An arginine sits in a loop of this binding site, just ahead of a short run of alanines and phenylalanine that sets positive charge beside nonpolar surface. The target is ribosomal RNA small subunit methyltransferase G from Hahella chejuensis, and the binder is a helical minibinder of 90 residues.

Target sequence: MTLVLNQTEQLTSGLKAMGVKLAEVQQAKILRYLELLHKWNKAYNLTAVRDPVLHVSRHILDSLAALPYLKGVQFLDVGAGAGLPGIPLSIALPESHWTLLDSNGKKTRFMDQCRMDMGLPNLRVEHTRIEAFSPDVKFDGIISRAFATIGDMIAGCRDLILSETRIYALKGLYPHDEIEAMPADFEVVEWHKLEVPGCDGERHLLIIARSGNTGGS

Starting binder: NKKLKELFEEFKEYLYKYLKDSGEGDEEYYEYLEEDFDEYEEAIEDGELDDEDKRKDFLQFLQFILYDLDQNDENYRKMSEVYEEIRDLF

Computed backbone of the complex, before any changes:
């Protein structure tokens, strides 16, 4: 079985298992992304997952696991790396707008190539550090999967976080110490243990907002 | 600092063991890892990680590696412990 056929079967099966419906054109874009990731990873160190058979579960299905919890239309992926989770989510949500930010030029060049090759008009790539980023839009959600800590994410994005803004922190293990160390003006408003087909490890989504945003007294 | 360098060496050692035991490593990937590791080793020796931006880049690099690995592997658990010790130094 060729790599493309294997990944196609994994994607189809995984989407069904997660109850995620994607049109055939969206699924084709995801497979195209995986092709580009595999090709570019030979010269750029874009992922530590060397076996491309695992890329569907570890990258695509992992990214799409957050999909049911996202609210709003304007999103920022900080430290997007190879575009994860931002590229899969932007493909799944064509009516939303995604800004993928990374300070590493190799990462942003790859993400720009993906945007152009796959035709993603709802995706914007920013090659900058978060502290130098001055957007002209307000974000409904700020997502990241590998920030060092939740506190660092909040600190880096503080000027972008409005009362309605949700921070989507993707973590492997439940981050007890990071939650205890959060600034007092922020709180975890939702916590979800994610079920990712083909991944045996733990995955957690924490949704964080400014304290008092939930309609308290 | 000397403690940071020792912890980074431990992280690298456990990663190589993880890749060897899992069969996921190959010569090309080891070469890319060594390039990135050499860059951060020099940054540690030169005191460059006192800079907040470089520190965040380093921690993000280690976290990206960990995020993708099998959490049930013994070497992953050791790497994760070392990562937290590194993070706590900052």
């Amino acid at each position: 079985m060729t790599l493309v056929l294997n990944q196609t079967e994994q994607l189809t099966s995984g989407l069904k298992a997660m109850g995620v419906k994607l049109a055939e054109v969206q699924q084709a874009k995801i497979l195209r992304y995986l092709e580009l990731l595999h090709k570019w990873n030979k010269a750029y160190n874009l992922t530590a997952v060397r076996d491309p058979v695992l890329h569907v579960s570890r990258h695509i299905l992992d990214s799409l696991a957050a999909l049911p919890y996202l609210k709003g239309v304007q999103f920022l992926d900080v430290g997007a790396g190879a575009g994860l989770p931002g590229i899969p989510l932007s493909i799944a949500l064509p009516e939303s707008h995604w800004t993928l930010l990374d300070s590493n030029g190799k990462k942003t060049r790859f993400m720009d190539q993906c945007r152009m090759d796959m035709g993603l008009p709802n995706l914007r790539v920013e090659h900058t550090r978060i502290e130098a980023f001055s957007p002209d839009v307000k974000f409904d959600g700020i997502i990241s999967r590998a920030f060092a800590t939740i506190g660092d994410m909040i600190a880096g994005c503080r000027d972008l976080i409005l009362s309605e803004t949700r921070i989507y922190a993707l973590k492997g293990l439940y981050p007890h110490d990071e939650i205890e160390a959060m600034p007092a003006d922020f709180e975890v408003v939702e916590w979800h243990k994610l079920e990712v087909p083909g991944c045996d490890g733990e995955r957690h989504l924490l949704i964080i907002a400014r304290s008092g945003n939930t309609g308290g007294s | 600092n000397k403690k940071l360098k020792e912890l980074f060496e431990e992280f690298k050692e456990y990663l190589y063991k993880y890749l060897k035991d899992s069969g996921e490593g190959d010569e090309e990937y080891y070469e890319y890892l060594e390039e990135d590791f050499d860059e951060y080793e020099e940054a540690i020796e030169d005191g460059e990680l006192d800079d907040e931006d470089k520190r965040k880049d380093f921690l993000q690099f280690l976290q990206f590696i960990l995020y993708d690995l099998d959490q049930n592997d013994e070497n992953y658990r050791k790497m994760s412990e070392v990562y937290e010790e590194i993070r706590d130094l900052f």

Every structure and binding effect here is a computed estimate, presumably reasonable but never measured. Each round makes substitutions in the binder and compares the variant with the current lead, initially the starting design.

## Round 1: Asp57His

The binder's Asp57 only grazes the target's Ser103. Would Asp57His loosen its grip?

No, the predicted grip stays about the same, and the lead is unchanged. Histidine brushes the target's Ser103 and Arg129, probably too lightly to matter.

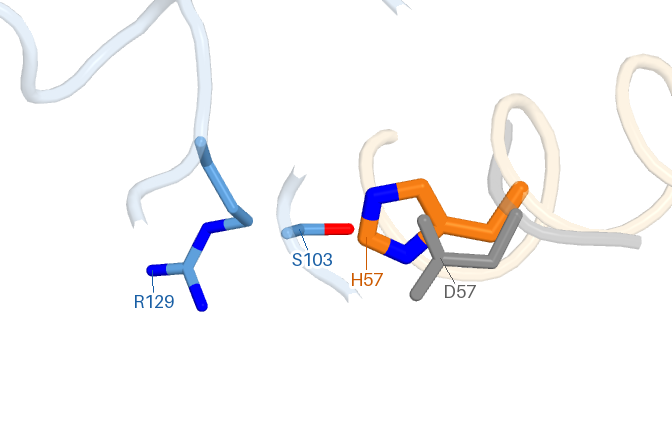
Asp57His near Ser103 and Arg129, with the old side chain gray, the new one orange and target residues blue. Dashes in these pictures mark polar contacts in a single prediction; the description keeps to bonds found in a majority of the models.

## Round 2: Tyr67Asp

The binder's Tyr67 hydrogen-bonds to the target's Asp62 and Arg203 and packs against both, as well as Arg145 and Lys171. Does Tyr67Asp improve binding, or is it a liability?

It is a severe predicted liability and is dropped. The variant cannot be placed reliably on the target. Aspartate presumably lacks the reach and ring surface to fill this pocket.

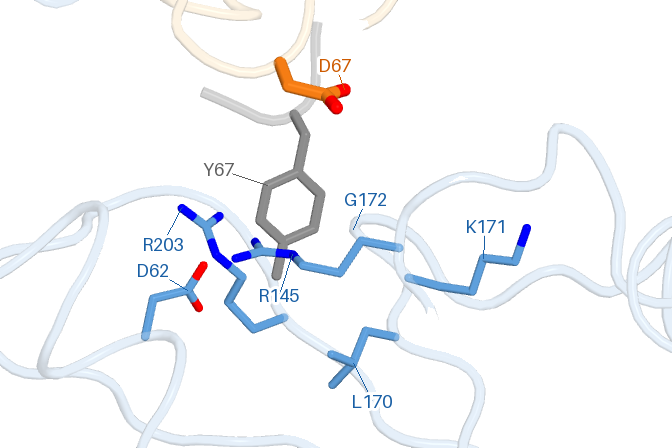
Tyr67Asp with the target's Asp62, Arg145, Lys171 and Arg203.

## Round 3: Tyr32Ser/Tyr83Leu

The binder's Tyr32 rests on the target's Lys42, Ala43 and Asn45, hydrogen-bonding to the Lys42 backbone, while Tyr83 bonds to the target's Ala148 backbone. How would a Tyr32Ser/Tyr83Leu version compare?

Its predicted affinity is comparable, so the lead stands. Ser32 hydrogen-bonds to the target's Asn45, and Leu83 finds no lasting partner. Neither tyrosine seems essential.

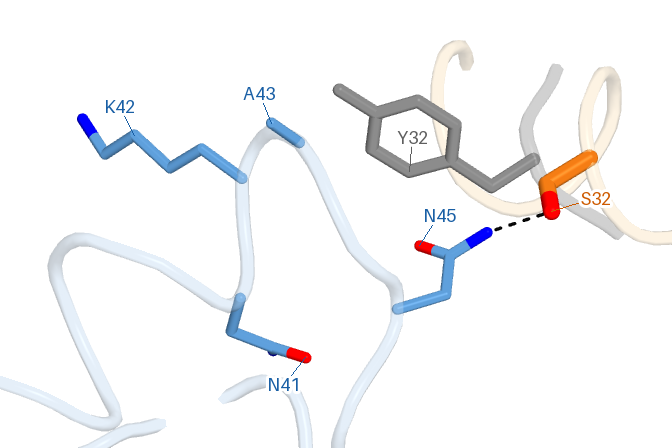
Tyr32Ser with the target's Lys42, Ala43 and Asn45.

## Round 4: Tyr83Phe

Tyr83Phe removes the hydroxyl through which the binder's Tyr83 bonds to the target's Ala148 backbone. Should it go into affinity maturation?

Yes, it boosts predicted binding and becomes the current lead. Phe83 packs against Ala148, while the binder's Arg87 takes over bonding to that backbone. A nonpolar ring may suit the alanine, reaching a surface that leucine misses.

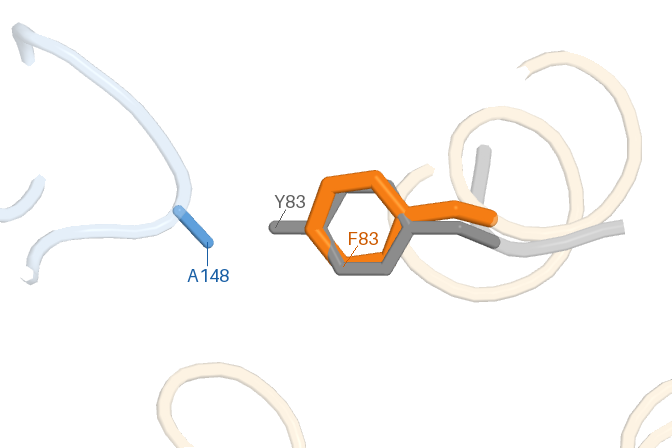
Tyr83Phe beside the target's Ala148.

## Round 5: Lys56His/Leu69Trp

The binder's Lys56 forms a salt bridge with the target's Glu131, and Leu69 has no regular target contact. Would Lys56His/Leu69Trp weaken the hold?

Yes, the predicted hold weakens sharply, and the pair is discarded. No dependable binding arrangement emerges. Losing the positive charge or crowding the binder's loop with tryptophan could each be responsible.

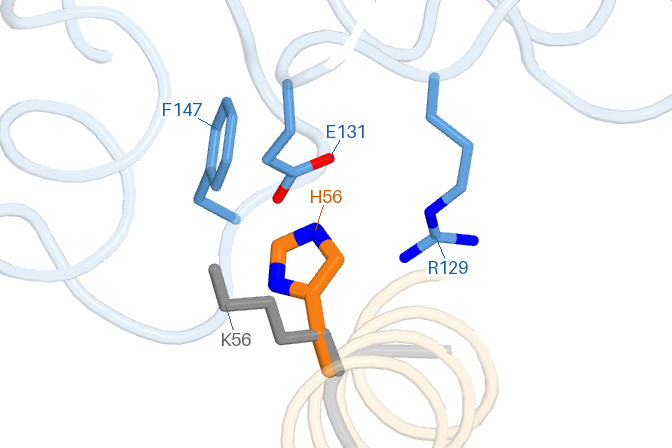
Lys56His, laid onto the earlier design's pose, with the target's Arg129, Glu131 and Phe147.

## Round 6: Glu28His/Asp68Asn

The binder's Glu28 skims the target's Lys42 and Arg50. Its Asp68 packs on the target's Val49, makes a backbone hydrogen bond with Arg58 and forms a salt bridge with Arg145. Is Glu28His/Asp68Asn a help or a liability?

It is a predicted liability and is not kept. His28 makes no consistent contact. Asn68 bonds to the target's Arg58 backbone and packs on His59, but offers Arg145 only a hydrogen bond. The lost charge pairing is a plausible cause, though neither substitution is tested alone.

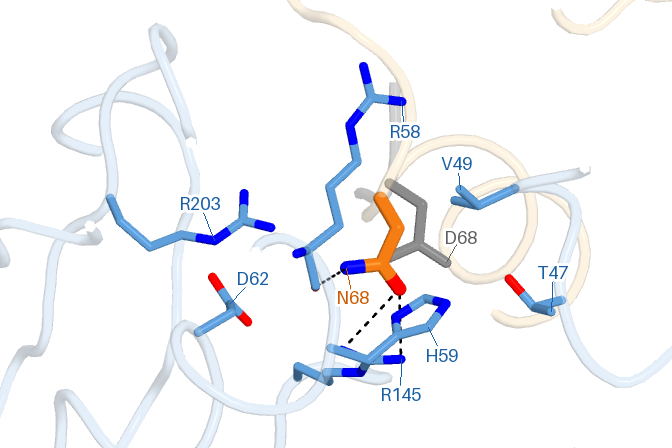
Asp68Asn with the target's Val49, Arg58, His59 and Arg145.

## Round 7: Glu24Gln

The binder's Glu24, in a loop, lightly touches the target's Arg50 and Leu54. Imagine the current lead with only Glu24Gln added: how would its affinity compare?

Predicted affinity is roughly unchanged, and the lead stays. Gln24 packs on Arg50 and hydrogen-bonds to its backbone, perhaps offsetting the lost attraction to the arginine.

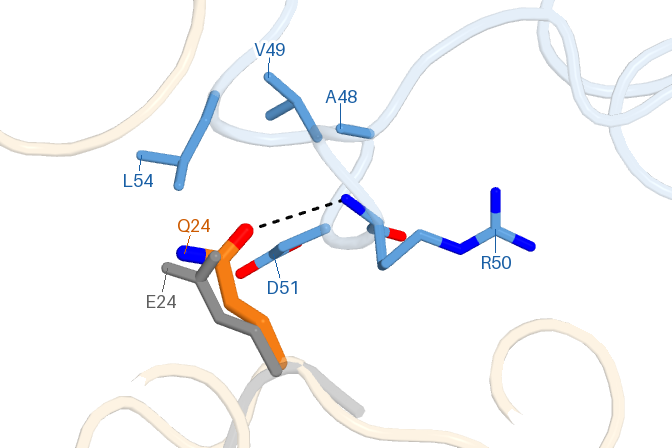
Glu24Gln near the target's Arg50 and Leu54.

## Round 8: Leu33Phe

Leu33, in the binder's second helix, makes no sustained contact with the target. Is Leu33Phe worth carrying forward?

It is optional, since predicted binding seems unaffected, and it is left out. Phe33 reaches the target's Asn45, but the binder's Tyr32 and Arg87 lose hydrogen bonds to the target's backbone, possibly cancelling the gain.

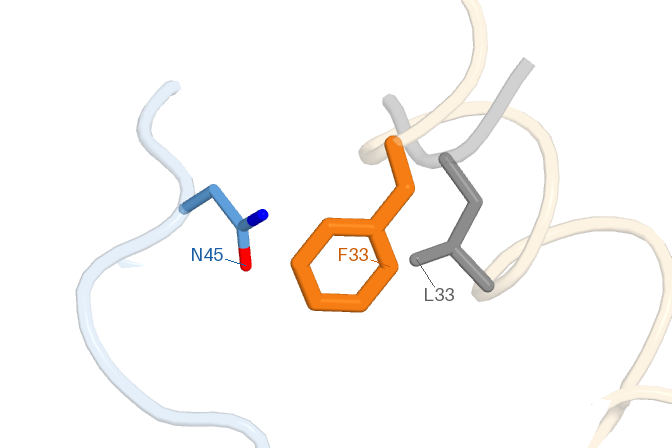
Leu33Phe beside the target's Asn45.

## Round 9: Asp53Glu/Tyr67Ser

The binder's Asp53 forms a salt bridge with the target's Arg129, close to the like-charged Glu131. Its Tyr67 bonds to the target's Asp62 and Arg203 and packs against Arg145 and Arg203. Would Asp53Glu/Tyr67Ser cost the binder its grip?

Yes, the predicted grip is far weaker, and the pair is rejected. The variant has no trustworthy placement. Given round 2, losing the tyrosine ring is the likelier cause, although Glu53 may contribute.

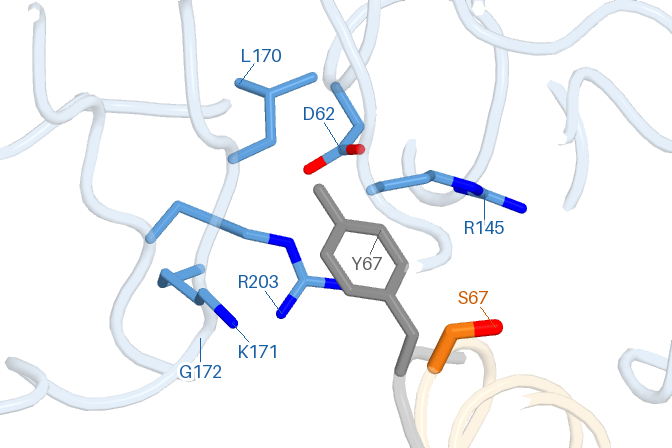
Tyr67Ser, laid onto the earlier design's pose, with the target's Asp62, Arg145 and Arg203.

## Round 10: Arg87Tyr

The binder's Arg87 packs on the target's Ala148 and Thr149, bonds to the Ala148 backbone and forms a salt bridge with Glu178. Does Arg87Tyr help binding or hurt it?

Neither: the prediction is neutral, and the lead keeps arginine. Tyr87 retains the packing and adds contact and a hydrogen bond with the target's Asp152, apparently an even trade for the lost polar interactions.

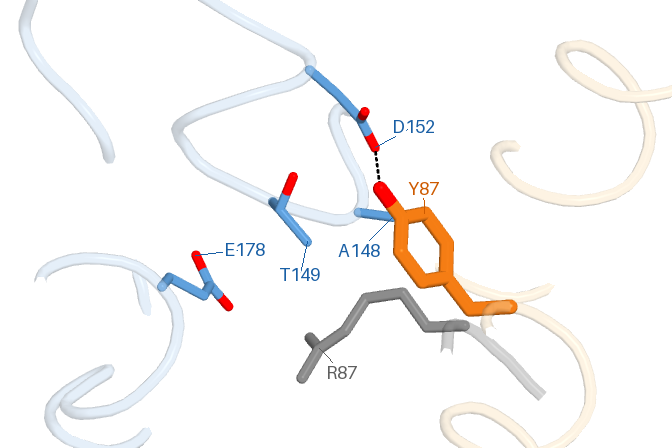
Arg87Tyr with the target's Ala148, Thr149, Asp152 and Glu178.

## Round 11: Gln71Asn

Gln71, in a binder loop, lies against the target's Gly201 and Glu202 and hydrogen-bonds to the Glu202 backbone. How would a version differing only by Gln71Asn compare?

Its predicted affinity is much higher, making it the current lead. Asn71 keeps those contacts and also packs on the target's Leu173, while the binder's Asn72 gains a bond to the target's Asp200 backbone. The shorter amide may let the two loops settle closer together. Elsewhere, the binder's Glu28 pairs with the target's Arg50, and its Gln63 packs on the target's Ala146.

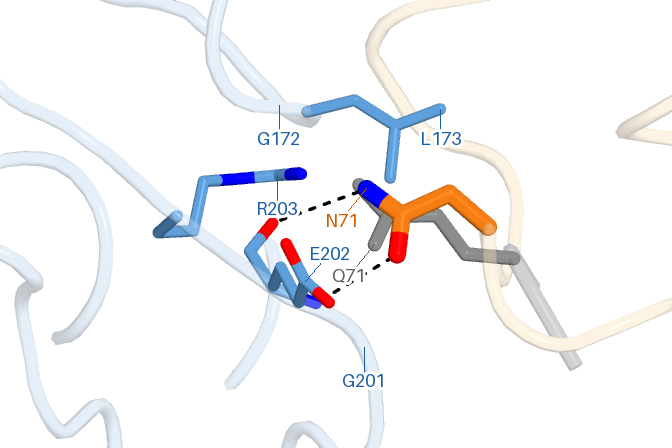
Gln71Asn with the target's Leu173, Gly201 and Glu202.

## Round 12: Gln60Val

Gln60, in the binder's third helix, just brushes the target's Ala146 and Phe147. Should Gln60Val be adopted?

No, it undermines predicted binding. Val60 grazes only Ala146, the binder's Gln63 loses its packing there, and its Tyr67 loses a hydrogen bond to the target's Arg203. Valine, branched close to the backbone, may unsettle this helix.

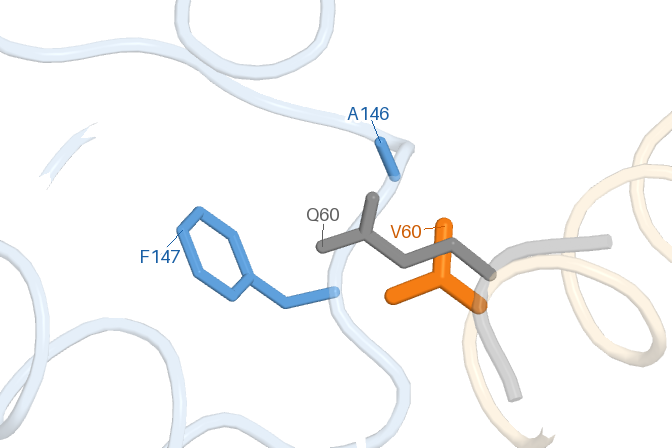
Gln60Val near the target's Ala146 and Phe147.

## Round 13: Tyr29Ala

The binder's Tyr29 leans on the target's Ala48 and Arg50. Would Tyr29Ala slacken its hold?

No, the modelled hold is much the same, and the lead is retained. Ala29 still touches Arg50, though the binder's Asp26 loses its salt bridge there. New contacts from the binder's Tyr32 and Asp36, to the target's Lys42 and Asn45 respectively, may compensate.

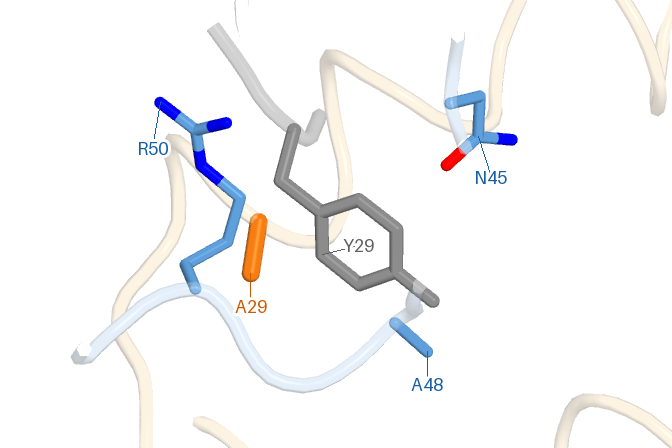
Tyr29Ala with the target's Asn45, Ala48 and Arg50.

## Round 14: Tyr32Leu/Arg87Tyr

The binder's Tyr32 bonds to the target's Lys42 backbone and packs on Asn45, while Arg87 still engages the target's Ala148, Thr149 and Glu178. Is Tyr32Leu/Arg87Tyr an improvement or a liability?

It improves predicted binding and becomes the current lead. Leu32 packs on the target's Ala43 and Asn45, and Tyr87 again bonds to the target's Asp152. The binder's Asp36 and Asp68 gain hydrogen bonds to the target's Asn45 and Thr47, respectively. Arg87Tyr alone is neutral in an earlier lead, so a snugger leucine may be helping, but the credit belongs to the pair.

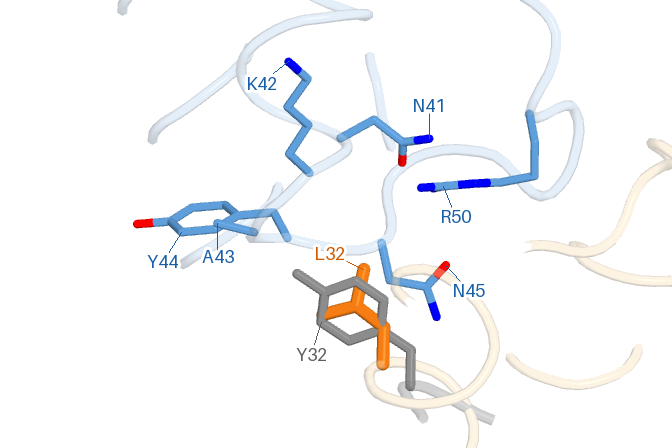
Tyr32Leu with the target's Lys42, Ala43 and Asn45.

## Round 15: Asn71Trp/Asn72Phe

The binder's Asn71 nestles against the target's Leu173, Gly201 and Glu202, bonding to the Glu202 backbone, and Asn72 bonds to the target's Asp200 backbone. How would Asn71Trp/Asn72Phe compare?

Its predicted affinity is far lower, and it is set aside. No convincing bound structure is found. The bulky rings probably crowd the target's loop while sacrificing amide hydrogen bonds, though their separate effects are unknown.

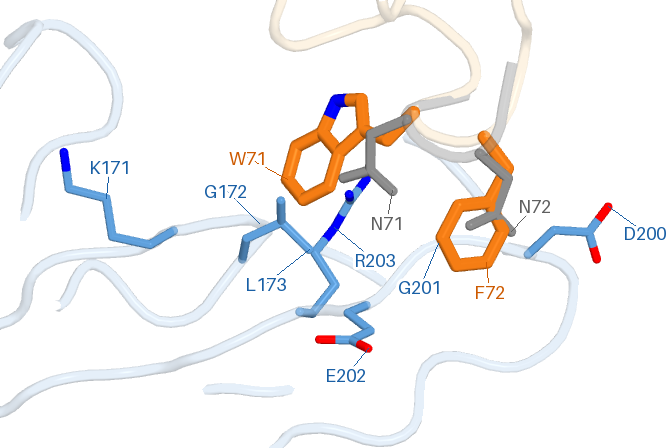
Asn71Trp/Asn72Phe with the target's Leu173, Asp200, Gly201 and Glu202.

## Round 16: Gln63Met/Ser80Tyr

The binder's Gln63 packs on the target's Ala146, while Ser80 has no persistent partner on the target. Should Gln63Met/Ser80Tyr go into affinity maturation?

It is optional: predicted binding hardly moves, and the lead stands. Met63 packs on the target's Ala148 instead, and Tyr80 only grazes the target's Leu173 and Glu178. Swapping one alanine contact for another seems to add little.

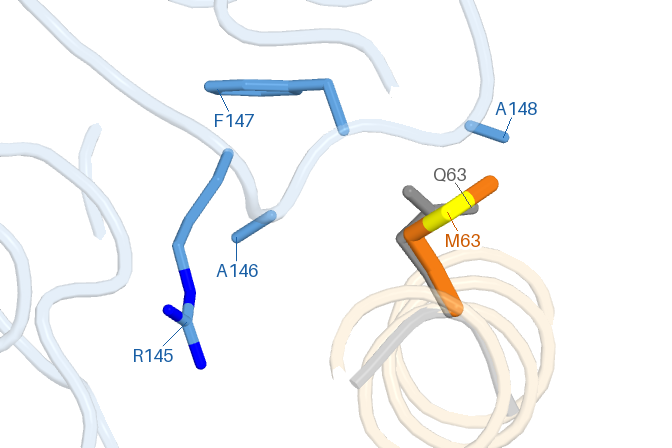
Gln63Met with the target's Ala146 and Ala148.

## What the target wants

The best design carries Tyr32Leu/Gln71Asn/Tyr83Phe/Arg87Tyr. It is predicted to bind far better than the start, with a confidently modelled interface.

Final binder: NKKLKELFEEFKEYLYKYLKDSGEGDEEYYELLEEDFDEYEEAIEDGELDDEDKRKDFLQFLQFILYDLDNNDENYRKMSEVFEEIYDLF

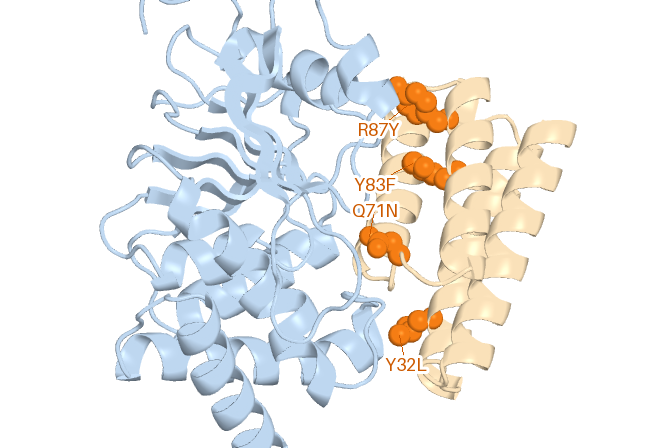
The whole final complex, with the target pale blue, the binder pale orange and side chains that differ from the start as orange spheres.

The predictions favor a tyrosine at binder position 67, reaching the target's Asp62 and Arg203 and lying against Arg145. They also favor a short amide at 71 against the target's Gly201 and Glu202, and phenylalanine at 83 on the target's Ala148. Leucine at 32 and tyrosine at 87 are favored together. On the less certain evidence of paired substitutions, it seems best to keep the binder's Asp68 for the target's Arg145, Lys56 for the target's Glu131, and Asn72 for the target's Asp200 backbone.

Binder positions 24, 29, 33, 57, 63 and 80 tolerate the changes tried, without predicted gain. The predictions disfavor small polar residues at 67, valine at 60, and large aromatic rings at 71 and 72 together.